Designing an antibody Fv against an ATP synthase delta/epsilon subunit

The target is the ATP synthase F1 complex delta/epsilon subunit N-terminal domain-containing protein from a Bacteroidales bacterium.

Target sequence: MSIYVELINPTKIIYKGEVDTIWLPGIVSPFQVLPNHAPLLSVLDKGTIKIKINDQFKNFDIDGGIVEVKNNKLRVLID

Starting heavy (HC) and light (LC) chains, each numbered sequentially: VH: DVQLQESGPSLVKPSQTLSLTCSVTGDSISEGYWSWIRKFPGNRLEYMGYVDYEGDTNYNPSLKSRISITRDTSKNQYYLDLNSVTTEDTATYYCANLLLTYWGQGTLVTVSA VL: DIVLTQSPATLSVTPGNSVSLSCRASQSISRALHWYQQKSHESPRLLIKYASRRASGIPSRFRGRGRGTRFRLSINSVETEDFGMYFCQQASVDPTTFGGGTKLEIK

In silico complex, binder last:
Amino acid sequence: MSIYVELINPTKIIYKGEVDTIWLPGIVSPFQVLPNHAPLLSVLDKGTIKIKINDQFKNFDIDGGIVEVKNNKLRVLID
Amino acid sequence: DVQLQESGPSLVKPSQTLSLTCSVTGDSISEGYWSWIRKFPGNRLEYMGYVDYEGDTNYNPSLKSRISITRDTSKNQYYLDLNSVTTEDTATYYCANLLLTYWGQGTLVTVSA
Amino acid sequence: DIVLTQSPATLSVTPGNSVSLSCRASQSISRALHWYQQKSHESPRLLIKYASRRASGIPSRFRGRGRGTRFRLSINSVETEDFGMYFCQQASVDPTTFGGGTKLEIK
Repeated sequence: MSIYVELINPTKIIYKGEVDTIWLPGIVSPFQVLPNHAPLLSVLDKGTIKIKINDQFKNFDIDGGIVEVKNNKLRVLID
Repeated sequence: DVQLQESGPSLVKPSQTLSLTCSVTGDSISEGYWSWIRKFPGNRLEYMGYVDYEGDTNYNPSLKSRISITRDTSKNQYYLDLNSVTTEDTATYYCANLLLTYWGQGTLVTVSA
Repeated sequence: DIVLTQSPATLSVTPGNSVSLSCRASQSISRALHWYQQKSHESPRLLIKYASRRASGIPSRFRGRGRGTRFRLSINSVETEDFGMYFCQQASVDPTTFGGGTKLEIK
């Protein structure tokens, strides 16, 4: 199963694709989002977004932002 | 640089629909999240809602079903419609991005008979 | 909705003195609190994000701190350009909400 992910800075999408899972630097603590997660709008701290695609990982360092999860899509608005 | 500018009527009668336009320059609205905020007399700020780049919306429940936010990517504009206004909707209306890092200058809309 | 209570409502200060503005949340919002300045006839301007991080171009005399439910914005050596309204915003829980504001005015 997969979840569609987009990482967006204020002006353009800098990453998009189907991923197995994603870890996010939540303002309280890091958290993981799996496919078919319930709707969520949450604040992100400075930290690293980690994406797993099959057996590979991609990392994106951010200064903060907002994550929106709905309809099996996850979008991060990066500061 | 991204700039936002509100436009629309400054006076609206009670029971009418308040309609505003936000014109965005310096970047495309087609990949962003775009919001409306209002400031009442007495300086109370209220977040109204946003539209995402697929046209889906998220509205403040306090506005119930009176609010509609739409966009036209070919004009690089997005819009606010607020139905069935009363004098309590008199406010300065701002367009802004979702993260509230870019704001328009604001436009005062007075609701009066 | 999360209620943000700002105090005092009005703060009179002589330029050169330092002040502290308070924002209290009705429930914990961690560090998801932002501060804005709004001068007369201007749009709000982001000062502090995430309780303590100054936005780009904000002078170091502006300092934010706090976590959970209690937050403060400090302005060391207030300058004449600092007078205006100050708002806190919580970004932890949808819908985002704002405090009622503190007016900083010349004494």

All structures and effects described here are computed predictions, and none has been checked by experiment.

1. What happens when HC Leu99 goes to Thr and HC Tyr102 to Trp? The pair is expected to hurt, so the starting design remains the template. In CDR-H3, Leu99 rests against target Ile66 and Leu77, while Tyr102 only grazes target Pro10. The mutant cannot be placed reliably, though shortening a hydrophobic contact is a plausible cause.

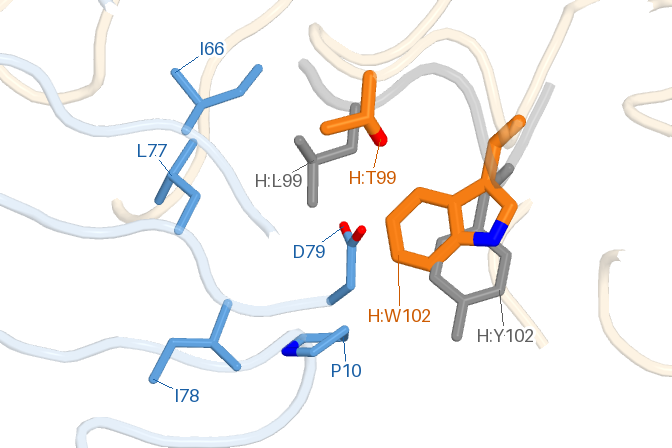
HC Leu99 to Thr and Tyr102 to Trp near target Pro10, Ile66 and Leu77, with old side chains gray, new ones orange and target residues blue. Only one of the repeated predictions is pictured each time, with dashes for its possible hydrogen bonds; only those that persist from model to model count as bonds in the text.

2. How do HC Tyr50 to Asp and HC Tyr53 to Phe fare in CDR-H2? They are expected to hurt and are dropped. Tyr50 hydrogen-bonds to target Glu68, and Tyr53 to target Glu6 and Arg75. Both hydroxyls disappear, and Asp might repel Glu68, but the mutant's pose is too uncertain to confirm this.

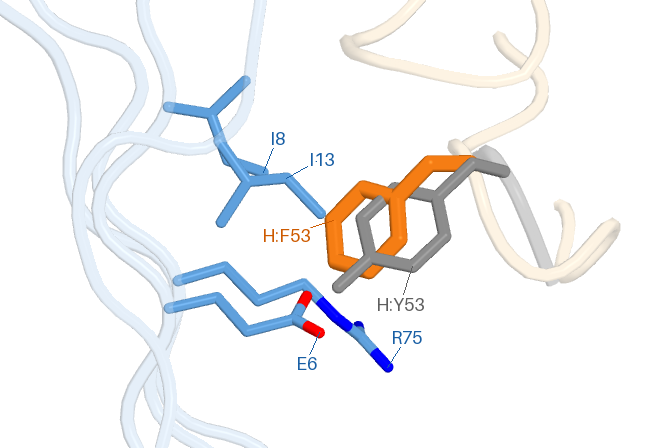
HC Tyr53 to Phe beside target Glu6, Ile8, Ile13 and Arg75.

3. What about HC Tyr53 to His alone? This is expected to help, and the mutant becomes the template. His keeps the hydrogen bond to target Glu6 and still lies against Arg75, but gives up the bond to Arg75 and contact with Ile8 and Ile13. A smaller polar ring may fit better, although the contacts alone do not explain the gain.

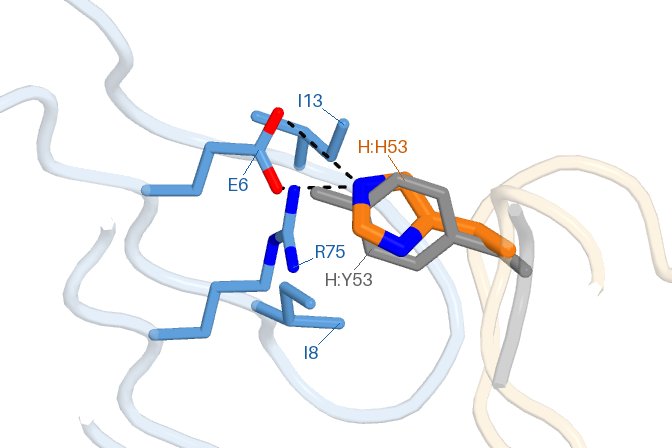
HC Tyr53 to His with target Glu6, Ile8, Ile13 and Arg75.

4. Does combining HC Tyr33 to Trp with LC Ser92 to Leu change the prediction? It is expected to help, and both mutations are kept. In CDR-H1, Trp loses Tyr's hydrogen bond to target Glu68 and its contact with Ile8, but covers Glu68, Arg75 and Leu77 with a broader ring. In CDR-L3, Leu92 brushes target Ile27, Val28 and Val43, where Ser brushed only Val43. Either could contribute.

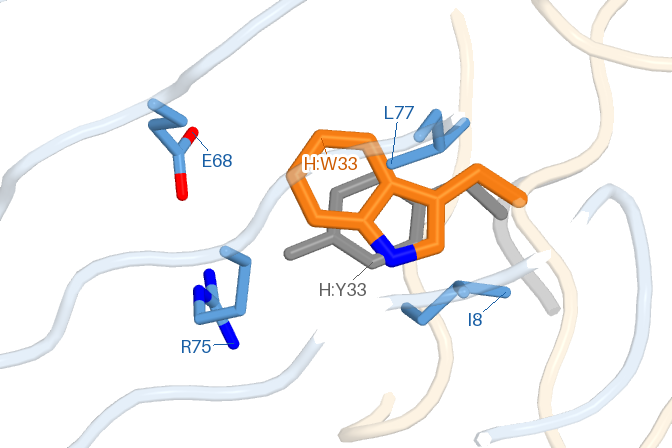
HC Tyr33 to Trp among target Ile8, Glu68, Arg75 and Leu77.

5. What follows from HC Glu31 to Met, Gly32 to Asn and Leu99 to Phe? Together they are expected to help, giving a new template. Met31 trades a hydrogen bond to the backbone of target Ile13 for contact with Ile8 and Thr11, and Asn32 settles against target Pro10. Phe99 retains Leu's contacts with target Ile66, Leu77 and Asp79 and adds Gly65 and Ile78. Fuller coverage of these hydrophobic strands may be the shared benefit.

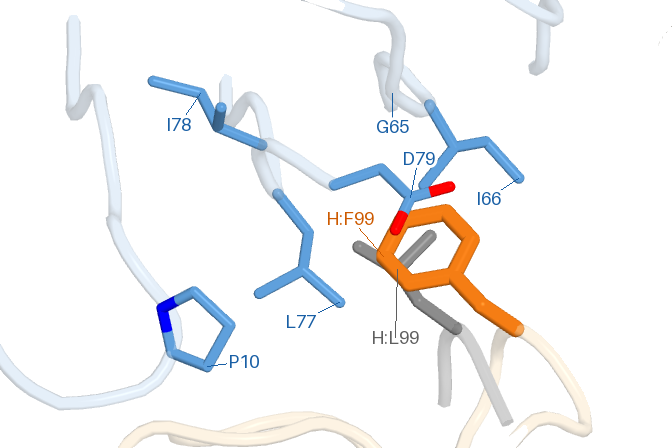
HC Leu99 to Phe beside target Gly65, Ile66, Leu77, Ile78 and Asp79.

6. Where do HC Tyr50 to Arg and LC Ala32 to Val lead? They are expected to hurt badly, and the template stands. Val32, in CDR-L1, gains firmer contact with target Ile27 and reaches Val43. Arg50, however, loses the hydrogen bond to target Glu68 and merely skims Leu41. Its positive charge yields no salt bridge with the nearby acid.

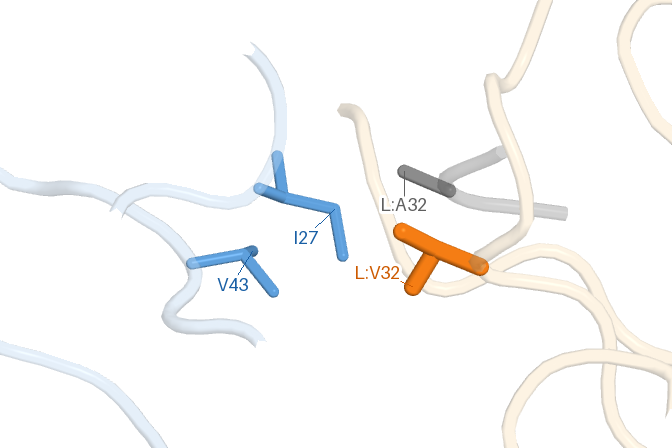
LC Ala32 to Val next to target Ile27 and Val43.

7. What is the effect of HC Trp33 to Met with HC Leu98 to Asp? The pair is expected to hurt severely and is discarded. Both original residues touch target Ile66 and Leu77. Met33 holds only Leu77, and Asp98 hardly reaches it. Removing a broad ring and bringing a charge to a hydrophobic patch could both be costly.

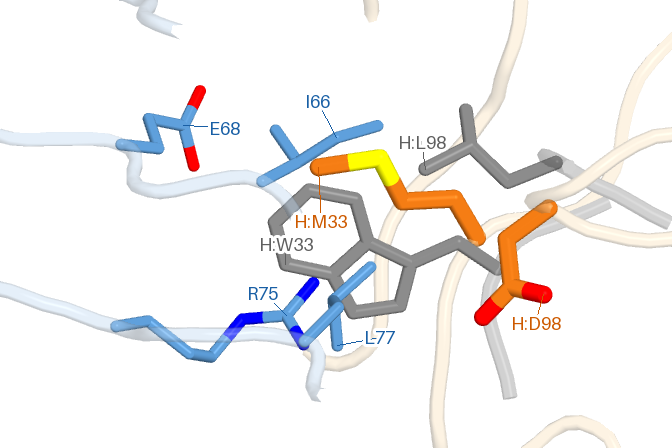
HC Trp33 to Met and Leu98 to Asp facing target Ile66, Glu68, Arg75 and Leu77.

8. How does HC Glu54 to Val compare with the template? It is expected to help and is carried forward. Glu54 forms a salt bridge with target Arg75 but also sits near the like charge of target Glu6. Val probably relieves that repulsion while resting against Arg75, which keeps a salt bridge with HC Asp56.

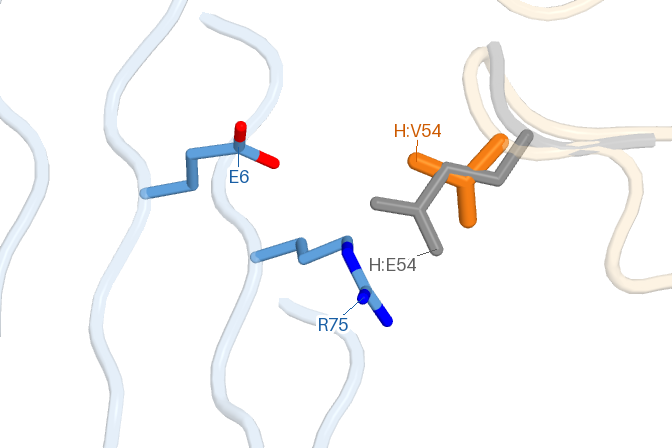
HC Glu54 to Val near target Glu6 and Arg75.

9. What do LC Tyr50 to Ile and LC Asp94 to Phe do? They are expected to help, and the template takes both. In CDR-L2, Ile50 keeps contact with target Ile27 but loses Val43 and a hydrogen bond to the Leu44 backbone. In CDR-L3, Phe94 touches target Leu41 just as Asp did. A nonpolar ring should suit that leucine better than a charge, though the two effects cannot be separated.

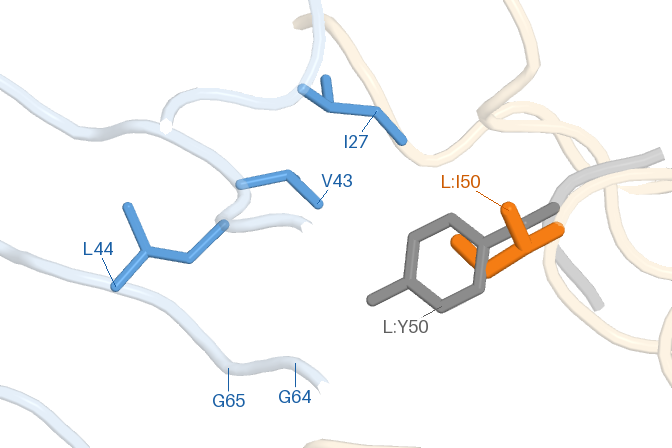
LC Tyr50 to Ile with target Ile27, Val43 and Leu44.

10. Suppose HC Tyr50 goes to Ala and LC Ser30 to Asn? This mutant is expected to hurt a great deal and is set aside. Asn30 firms up a faint contact with target Val28, but Ala50 reaches neither target Leu41 nor Glu68. HC Asn58 picks up both partners, apparently without making up for the tyrosine.

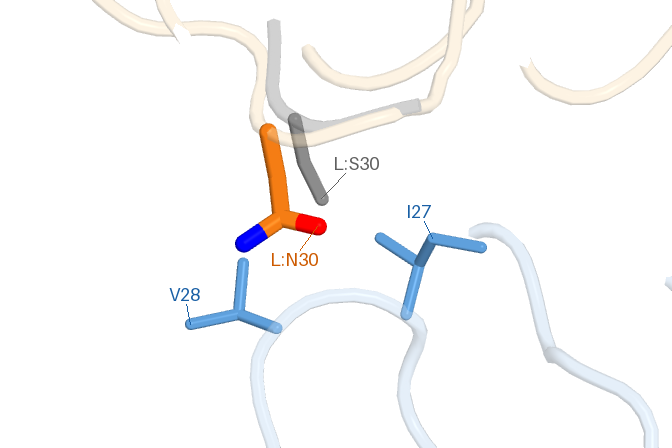
LC Ser30 to Asn beside target Ile27 and Val28.

11. What comes of LC Arg53 to Gly? It is expected to make little difference, so the template keeps Arg. A salt bridge with target Asp45 and a hydrogen bond to the Asp63 backbone both vanish. These loop contacts seem dispensable, perhaps because LC Arg31 also pairs with Asp45.

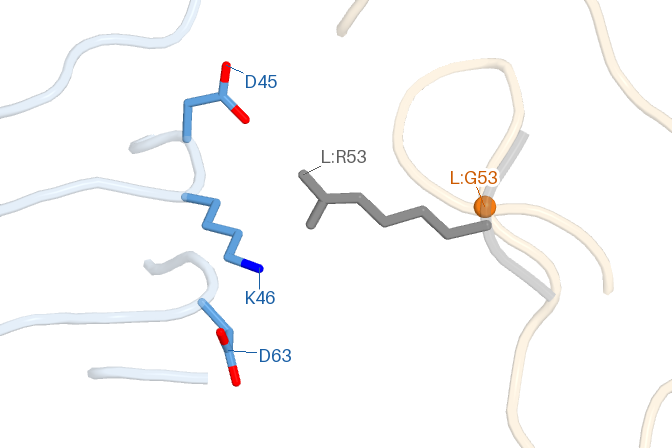
LC Arg53 to Gly near target Asp45, Lys46 and Asp63.

12. How does HC Phe99 to Ile turn out? It is expected to hurt, and Phe stays. The ring spans target Gly65, Ile66 and Leu77 through Asp79, whereas Ile only grazes Ile66 and Asp79. LC Lys49 also loses its salt bridge with target Asp79. Hydrophobicity alone seems insufficient without reach.

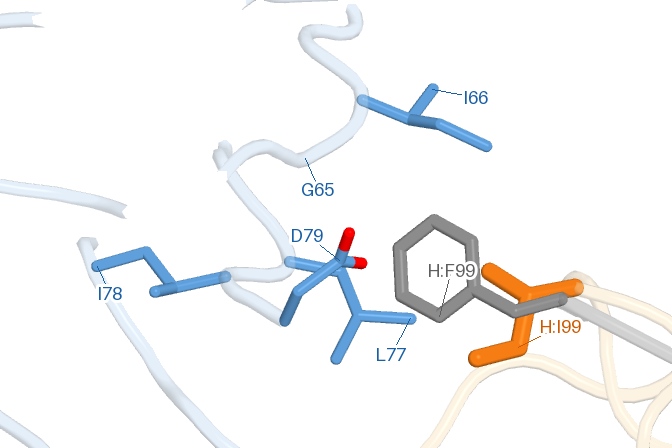
HC Phe99 to Ile with target Gly65, Ile66, Leu77, Ile78 and Asp79.

13. What if HC Tyr50 goes to Gln, HC Leu98 to Pro and LC Ala32 to Pro? The trio is expected to hurt and is not adopted. Pro32 sits more firmly against target Ile27, but Gln50 misses target Glu68 and scarcely meets Leu41. Pro98 keeps target Leu77 and loses Ile66. The heavy-chain losses probably outweigh the light-chain gain.

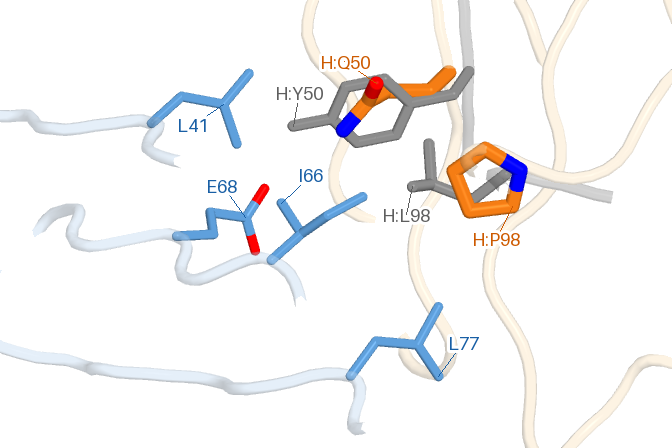
HC Leu98 to Pro and Tyr50 to Gln facing target Leu41, Ile66, Glu68 and Leu77.

14. What does HC Val54 to Tyr bring? It is expected to hurt sharply, so Val remains. Tyr keeps contact with target Arg75 and adds both contact and a hydrogen bond with Glu6. These additions do not explain the result, though the bulky ring may be awkward to accommodate.

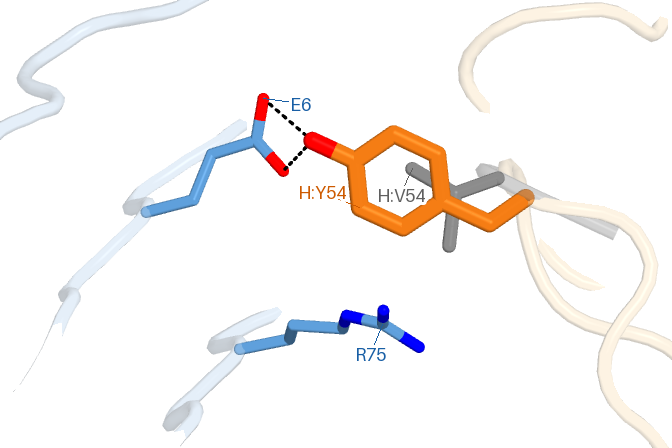
HC Val54 to Tyr beside target Glu6 and Arg75.

15. How do HC Trp33 to Asn, Val54 to Ile and Phe99 to Val act together? They are expected to hurt greatly, and none is kept. Asn33 retains only target Leu77, Val99 only target Ile66, and Ile54 has no lasting contact. Shrinking both aromatic residues likely uncovers much of the hydrophobic surface.

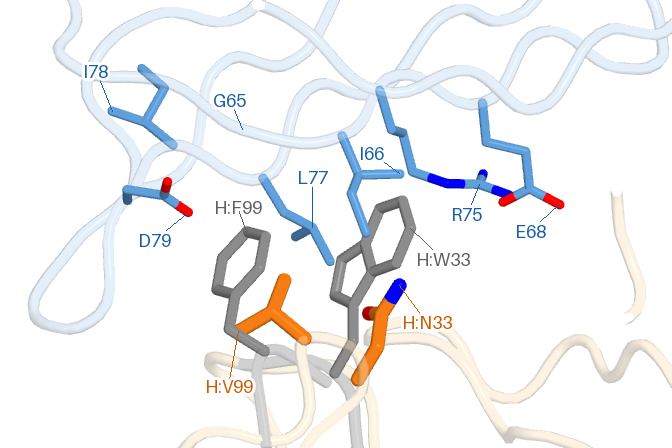
HC Trp33 to Asn and Phe99 to Val near target Ile66, Glu68, Arg75 and Leu77.

16. What results from HC Asn32 to Ser, HC Tyr50 to Arg and LC Arg31 to Ile? The combination is expected to hurt heavily, leaving the template unchanged. In the template, Asn32 has only faint contacts, Tyr50 engages target Leu41 and Glu68, and Arg31 pairs with target Asp45. No dependable pose emerges for the mutant, so the cause is uncertain, though Arg50 also appears in mutant 6.

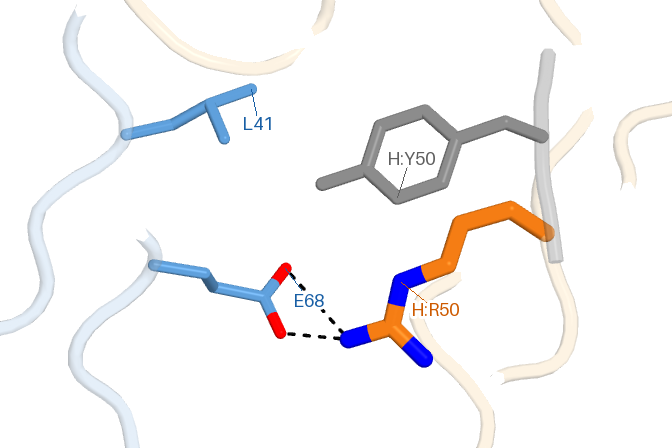
HC Tyr50 to Arg with target Leu41 and Glu68.

17. What is the outcome of HC Asp52 to Tyr? It is expected to hurt considerably, and Asp is retained. Tyr replaces a like-charge approach to target Glu68 with a hydrogen bond and also touches Arg75. Yet HC Trp33 loses target Ile66 and HC His53 loses target Arg75, suggesting that the ring displaces its neighbours.

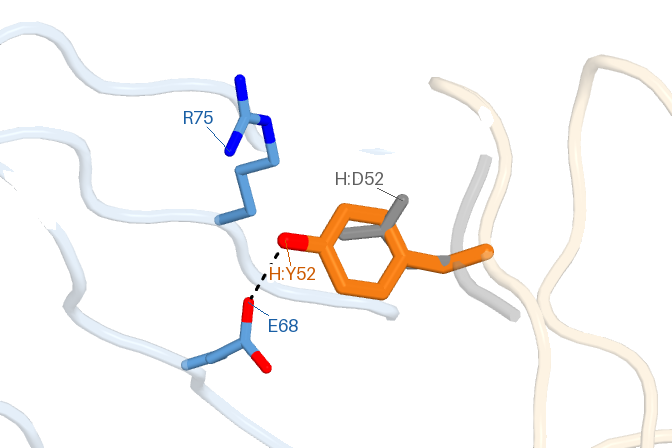
HC Asp52 to Tyr next to target Glu68 and Arg75.

18. How does HC Trp33 to Tyr perform on this template? It is expected to hurt substantially, so Trp stays. Tyr regains its hydrogen bond to target Glu68 but lacks Trp's contacts with Ile66 and Arg75. This single mutation suggests that broad coverage matters more here than that bond.

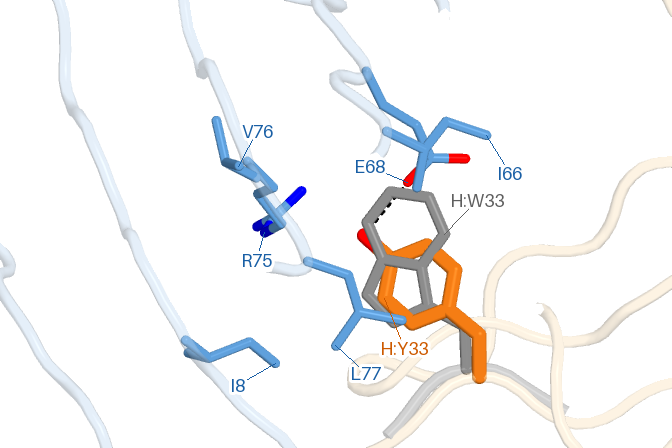
HC Trp33 to Tyr among target Ile66, Glu68, Arg75 and Leu77.

The best design overall is mutant 9, which accumulates the mutations of mutants 3, 4, 5, 8 and 9. It is predicted to be far better than the start, with a confidently modelled interface.

Final sequences: VH: DVQLQESGPSLVKPSQTLSLTCSVTGDSISMNWWSWIRKFPGNRLEYMGYVDHVGDTNYNPSLKSRISITRDTSKNQYYLDLNSVTTEDTATYYCANLFLTYWGQGTLVTVSA VL: DIVLTQSPATLSVTPGNSVSLSCRASQSISRALHWYQQKSHESPRLLIKIASRRASGIPSRFRGRGRGTRFRLSINSVETEDFGMYFCQQALVFPTTFGGGTKLEIK

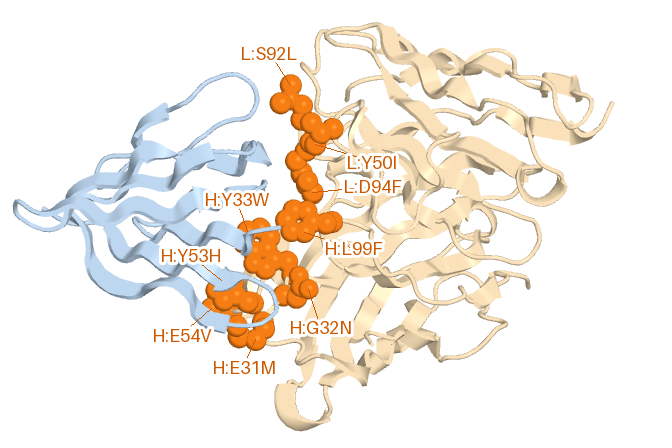
The final complex, with the target pale blue, the binder pale orange and side chains that differ from the start as orange spheres.

The predictions favor broad coverage of the target's strands around Ile66 and Leu77, using Trp at HC 33 and Phe at HC 99, with Leu at HC 98 alongside. They also favor Tyr at HC 50, which links target Leu41 and Glu68; every mutant replacing it does worse, though always alongside other mutations. Near target Glu6 and Arg75, compact side chains are preferred: His at HC 53, Val at HC 54 and Asp at HC 52, with HC Asp56 supplying the salt bridge. Nonpolar Ile at LC 50 and Phe at LC 94, tried only together, suit target Ile27 and Leu41, while the salt bridge from LC Arg53 appears optional.

The predictions argue against smaller side chains at HC 33 or 99, an acid at HC 54, and Tyr at HC 52 or 54, even when it adds a hydrogen bond.